# Side-chain replacements in a minibinder against an ABM domain-containing protein

The target is an ABM domain-containing protein.

Target sequence: MTITVNILYQGEGEKAHLFADEMVSSGLVYKIRQQSGNLRYEYFVPLDNQQAILLIDEWENQEAIDIHHKSPMMTKIAELREKYQLRLKVTRYQQID

Starting binder: QYRPIQEADDEPIAAADRLLIAQRRIEEEAERKRGGRLTRREEAALERYSYMLDILYAKNGIT

In silico complex, binder last:
Amino acid sequence: MTITVNILYQGEGEKAHLFADEMVSSGLVYKIRQQSGNLRYEYFVPLDNQQAILLIDEWENQEAIDIHHKSPMMTKIAELREKYQLRLKVTRYQQID
Amino acid sequence: QYRPIQEADDEPIAAADRLLIAQRRIEEEAERKRGGRLTRREEAALERYSYMLDILYAKNGIT
Repeated sequence: MTITVNILYQGEGEKAHLFADEMVSSGLVYKIRQQSGNLRYEYFVPLDNQQAILLIDEWENQEAIDIHHKSPMMTKIAELREKYQLRLKVTRYQQID
Repeated sequence: QYRPIQEADDEPIAAADRLLIAQRRIEEEAERKRGGRLTRREEAALERYSYMLDILYAKNGIT
């Protein structure tokens, strides 16, 4: 059963966009997409909240997420979230068919 | 078709992020001062932080 996670990043001014830019330019997004069980890791700009960044990521199962949680990439993500002083809203979905 | 199974605000995510950063600080200091060798207090702190992280991740569905 796949798991999809939506993360809405919000920050002052351009901080959410700068965060997403650095996630890409640092190579973290590429590395996350190479992790076993990652099916999707993609950023979007909501049309009605253009200062925000929505992440949609998808994983094959909870084991893939647990491995991701133990990876050094989580620490690097944590540092970037703190650097840009972001607020987050997370919603987790499970495929039912 | 998808169903929401968990929602989290930023407070538990920030707590997890702070624990991850604290773990990295311990590891970096050990590398600088002792070639990566941890003291007993540092080992205990890393283990405690890992336990707290497991709880935060399980309760909140964080990625």

Every structure and binding outcome here is predicted by a model, and none is measured in an assay.

## 1. R3→M and I5→T

With R3→M and I5→T in its strand, the binder is predicted to outbind the starting design. Both positions keep their backbone hydrogen bonds, to target Q94 and R92 respectively, and M3 rests against target I96 as the arginine does. T5 trades isoleucine's packing along target R92, Y93 and Q94 for another hydrogen bond to the R92 backbone. Neither replacement can be credited alone, and both carry forward in the incumbent, the best design so far.

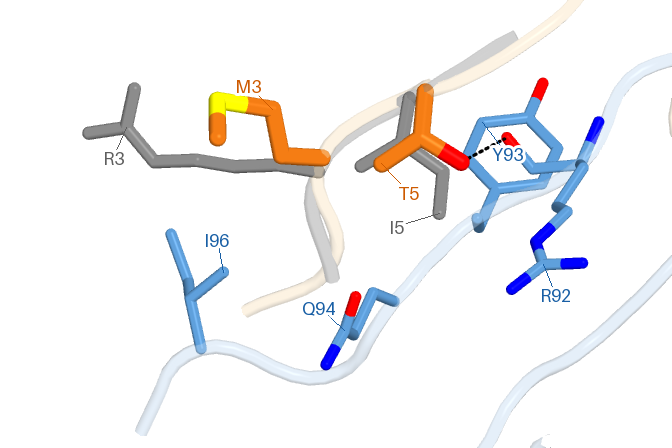
R3→M and I5→T beside target R92, Y93, Q94 and I96, with old side chains gray, new ones orange and target residues blue. Dashes in these pictures mark polar contacts in a single prediction; the text follows the consensus of the predictions, so the two can differ.

## 2. D17→E

The predicted effect of D17→E, in the binder's first helix, is highly unfavorable for binding. D17 touches target A78 and forms a salt bridge with target R81. Glutamate keeps the charge but is one carbon longer, so reach may matter. The model cannot place this variant reliably, which leaves that explanation tentative. D17 stays.

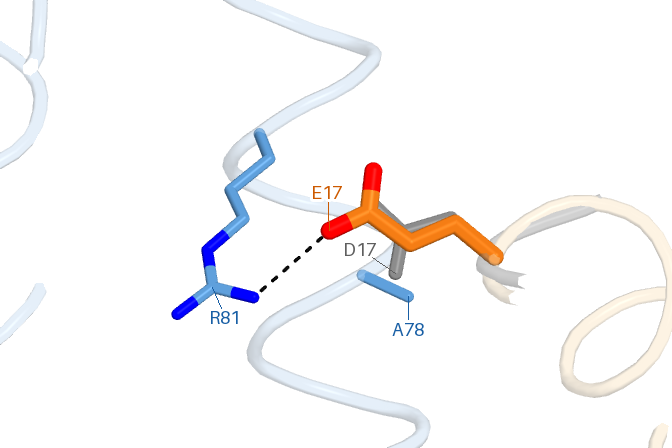
D17→E with target A78 and R81.

## 3. M3→I and T63→R

Following M3→I and T63→R, computed affinity decreases relative to the incumbent. Binder I3 keeps methionine's strand contacts. At the binder's C-terminus, T63 touches target V5 and hydrogen-bonds to target D57 and H68, while R63 exchanges these for a backbone hydrogen bond to target H69. That rearrangement makes arginine the likelier cause, though this variant does not isolate it. Neither replacement is kept.

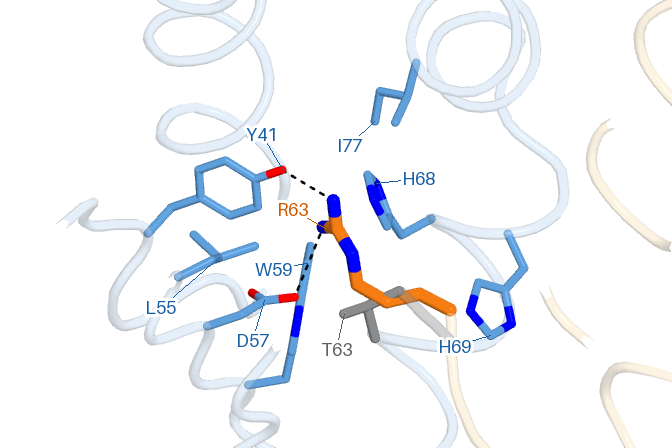
T63→R among target Y41, L55, D57, W59, H68, H69 and I77.

## 4. T63→W

The T63→W replacement is expected to leave affinity about the same. Tryptophan loses threonine's hydrogen bonds and only grazes target V5, I65, H68 and H69. The contacts do not explain this tolerance, but it suggests that the bond to target D57 is not indispensable. The incumbent keeps T63.

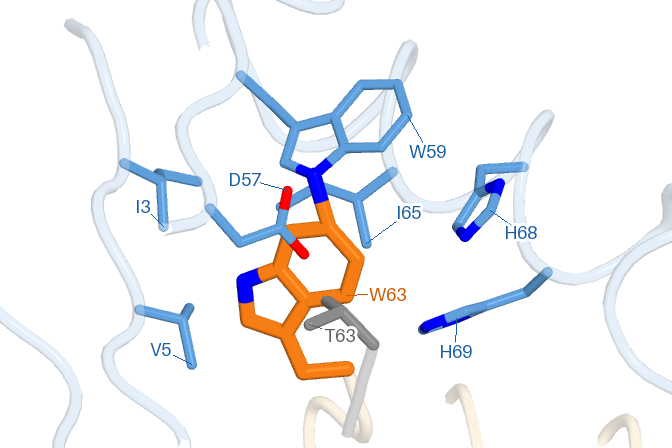
T63→W among target I3, V5, D57, W59, I65, H68 and H69.

## 5. A8→L

If you make A8→L in the binder's strand, predicted binding stays put. The backbone hydrogen bond with target V90 persists, and leucine adds side-chain contact with that valine. Elsewhere, binder E7 gains a salt bridge with target K89, while binder E28 approaches the like-charged target E79. These effects may offset one another. A8 stays.

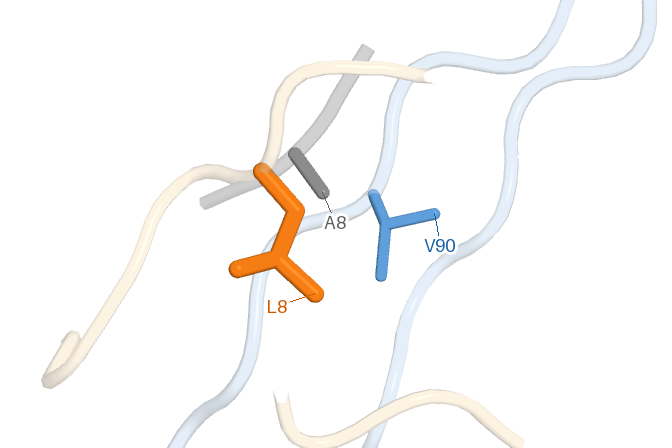
A8→L beside target V90.

## 6. Q6→M

With Q6→M in place, the binder appears in the model to match the incumbent. Either residue pairs with the backbone of target R92 and lies against that arginine, so glutamine's amide seems unnecessary at this strand position. The replacement is not carried forward.

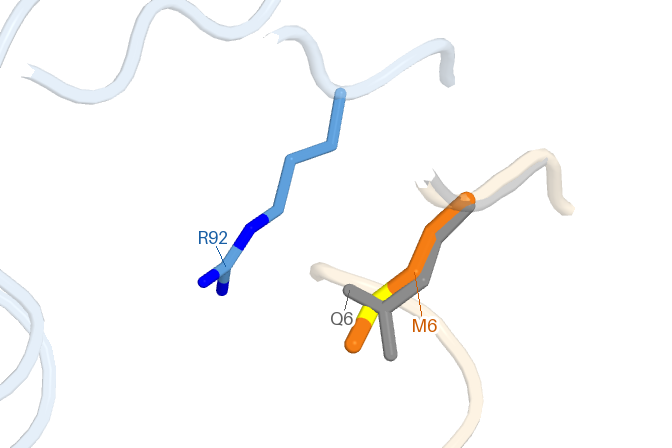
Q6→M beside target R92.

## 7. Q1→M

The computed effect of Q1→M, at the binder's N-terminus, is neutral for binding. Both residues touch target I96 and hydrogen-bond to target I96 and D97. Those bonds use the binder's backbone, which probably explains why the side chain can change. Q1 stays.

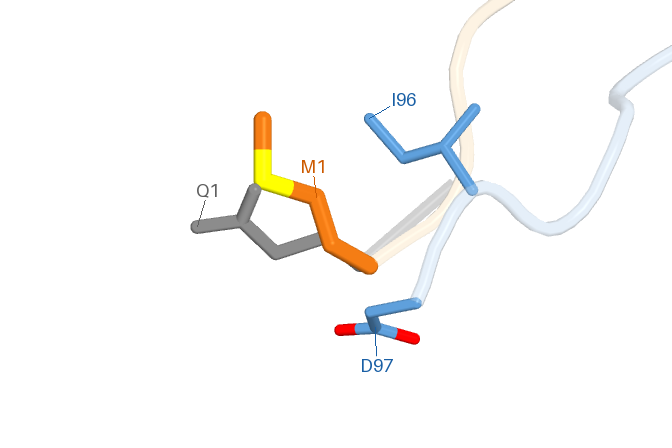
Q1→M with target I96 and D97.

## 8. R24→K

Following R24→K, predicted affinity increases over the incumbent. In the binder's first helix, R24 leans on target T75. Lysine preserves that contact and also meets E79 on the target helix, forming a salt bridge. Since both side chains are positive, the gain plausibly comes from better placement of the charge. K24 joins M3 and T5 in the incumbent.

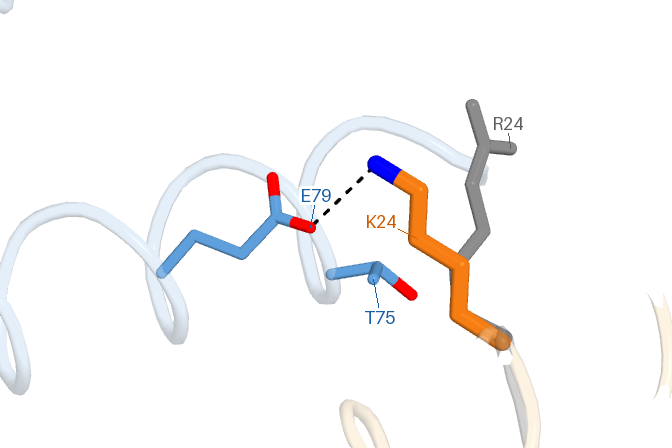
R24→K with target T75 and E79.

## 9. G61→S

The G61→S replacement, in the binder's C-terminal loop, leaves modelled affinity essentially unchanged. Glycine only brushes the target, whereas serine settles against target V5 and R92 and hydrogen-bonds to the latter. The contacts of binder T5 and T63 also shift, so the variant may be redistributing interactions without a net gain. G61 stays.

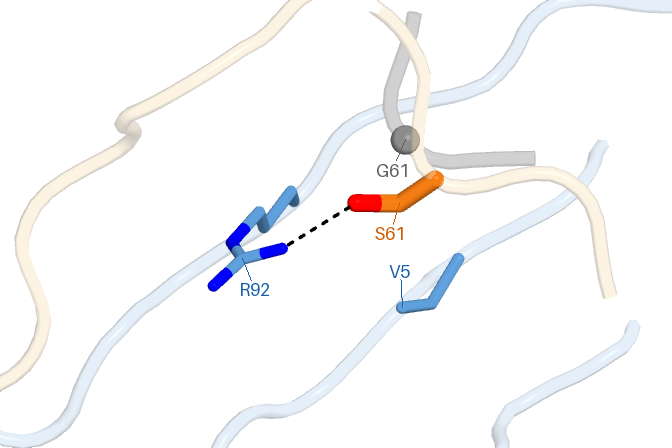
G61→S with target V5 and R92.

## 10. Q6→Y

If you make Q6→Y, predicted binding goes down. Tyrosine retains glutamine's contacts with target R92, but binder T5 and D10 each lose a hydrogen bond to the target backbone, at R92 and L88 respectively. Given that flexible methionine is tolerated here, the bulky ring may disturb the fit along the strand. The incumbent stands.

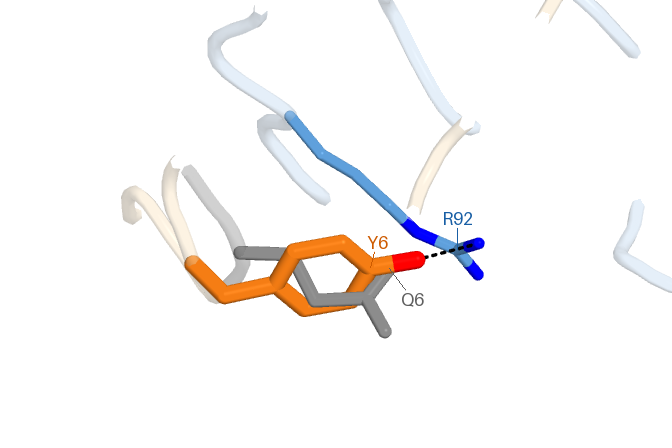
Q6→Y beside target R92.

## 11. D17→Y

With D17→Y in place, the binder is predicted to fall far short of the incumbent. Tyrosine spreads over target I77, A78, R81 and L88 but gives up aspartate's salt bridge to R81. A new bridge from binder D10 to that arginine apparently does not compensate. Together with D17→E, this suggests that the site needs a side chain both short and acidic. D17 stays.

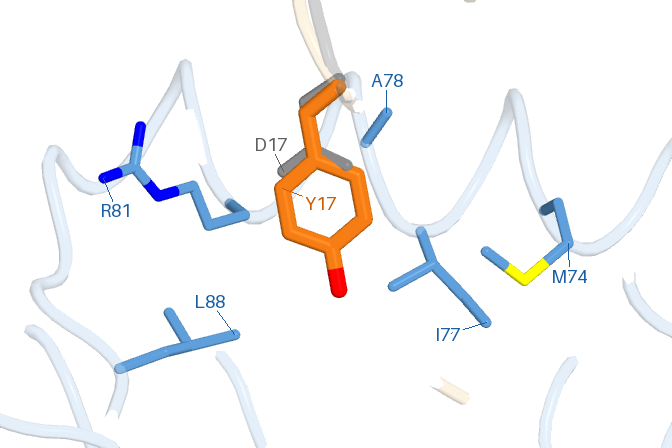
D17→Y among target M74, I77, A78, R81 and L88.

## 12. T63→L

The modelled effect of T63→L is unfavorable for binding. Leucine lies against target W59 and H69, abandoning threonine's contacts with target V5, D57 and H68. Binder Q6 also loses its packing against target R92. Tryptophan forfeits the same hydrogen bonds without penalty, so their loss alone does not explain the decline. T63 stays.

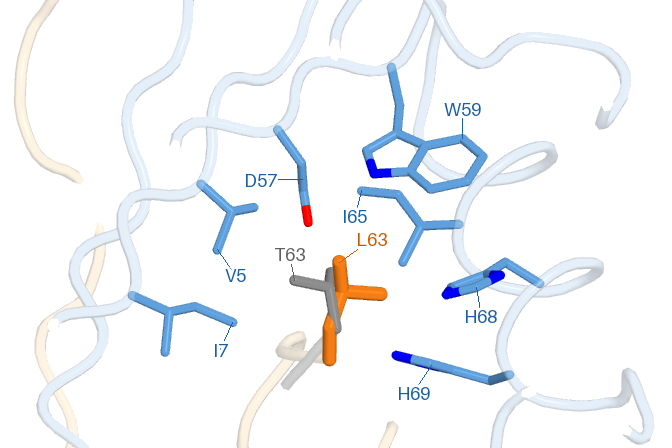
T63→L among target V5, I7, D57, W59, I65, H68 and H69.

## 13. D10→T

Following D10→T, computed affinity increases greatly over the incumbent. At the start of the binder's first helix, both residues touch target R87 and hydrogen-bond to the backbone of target L88. The new contact is one turn along, where binder I13 meets target R81. Threonine may seat the helix better, or keep the bonds without the cost of partly burying a charge, but the contacts do not account for so large a gain. T10 enters the incumbent.

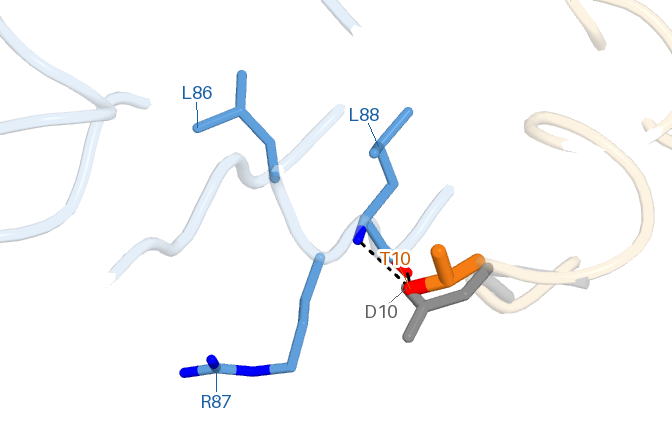
D10→T with target L86, R87 and L88.

## 14. E7→K

The E7→K replacement is predicted to spare affinity. Glutamate at this strand position only skims target V90 and T91, and lysine makes fuller contact with T91. Tolerance of a charge reversal suggests that charge matters little here. E7 stays.

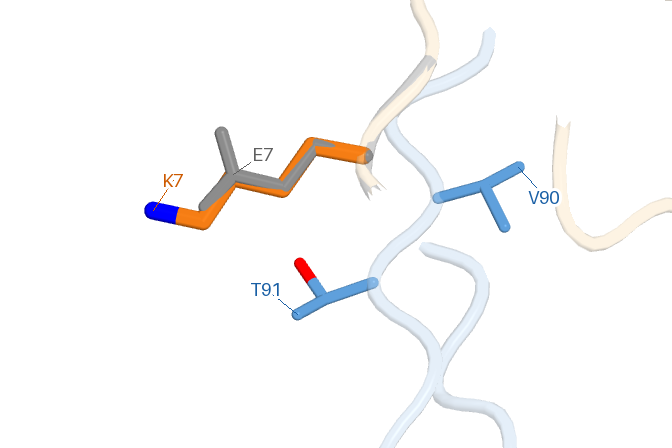
E7→K with target V90 and T91.

## 15. K24→E and Y57→F

If you make K24→E and Y57→F, expected binding goes down. E24 still touches target T75, but puts a negative charge beside target E79 in place of the salt bridge. Binder L20 also loses contact with T75. In the binder's second helix, F57 keeps tyrosine's contacts with target H69 and M74. The charge reversal is the likelier cause, although the replacements are not tested separately. Neither is kept.

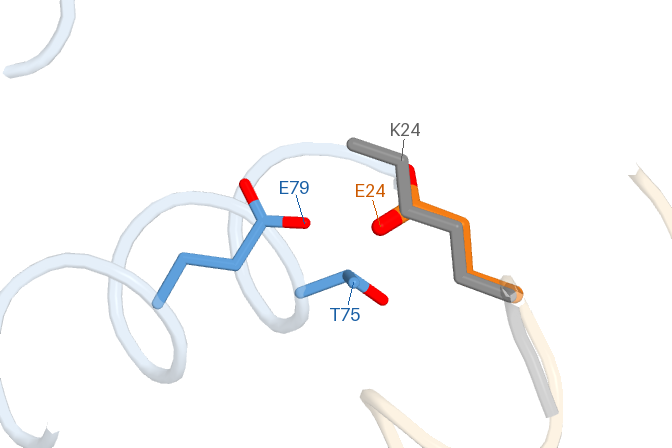
K24→E with target T75 and E79.

## 16. M3→I and I13→V

With M3→I and I13→V in place, the binder is predicted to match the incumbent. Binder I3 preserves the backbone bond to target Q94 and the contact with target I96. The shorter V13 still touches target R81 and L88 but no longer reaches V90. Both conservative changes seem tolerated, unless their effects cancel. The incumbent stands.

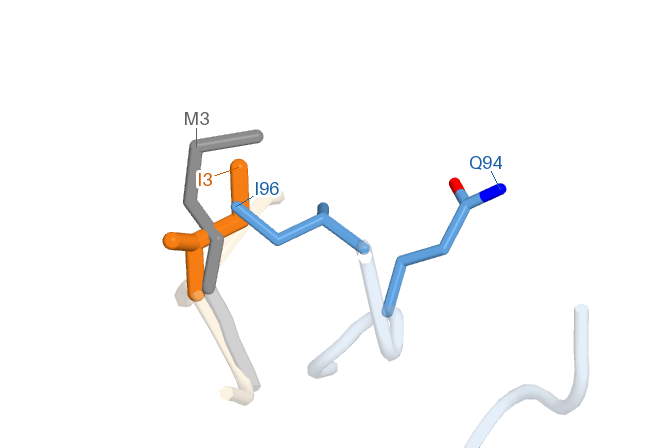
M3→I with target Q94 and I96.

## The best design and what the target wants

The best design carries R3→M, I5→T, D10→T and R24→K. It is predicted to bind far better than the start, with a confidently modelled interface.

Final binder: QYMPTQEADTEPIAAADRLLIAQKRIEEEAERKRGGRLTRREEAALERYSYMLDILYAKNGIT

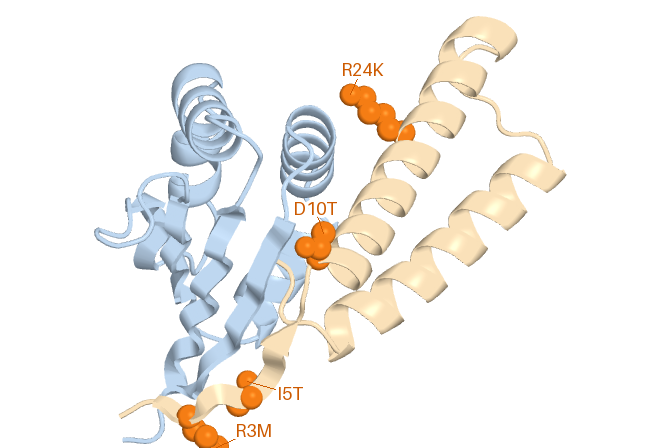
The final complex, with the target pale blue, the binder pale orange and side chains that differ from the start as orange spheres.

The predictions favor a binder whose N-terminal segment pairs, backbone to backbone, with target L88, V90, R92, Q94 and I96. Along this segment, they prefer a small, uncharged threonine to aspartate at binder position 10, and favor M3 and T5 as a pair. Positions 1, 7 and 8 tolerate the replacements tried, while position 6 accepts flexible glutamine or methionine.

Against the target's helical surface, they favor a short acid at binder position 17 for target R81 and lysine at 24 for target E79. Binder I13, L20, I21 and Y57 supply nonpolar packing, and binder D54 pairs with target K70, although L20, I21 and D54 are never varied. At position 63, nothing tried improves on threonine.

Above all, the predictions argue against glutamate or tyrosine at binder position 17. They also disfavor tyrosine at 6, leucine at 63 and, less certainly, glutamate at 24 and arginine at 63. Extra contact alone does not reliably improve predicted binding, and well-placed charges and hydrogen bonds appear to matter more.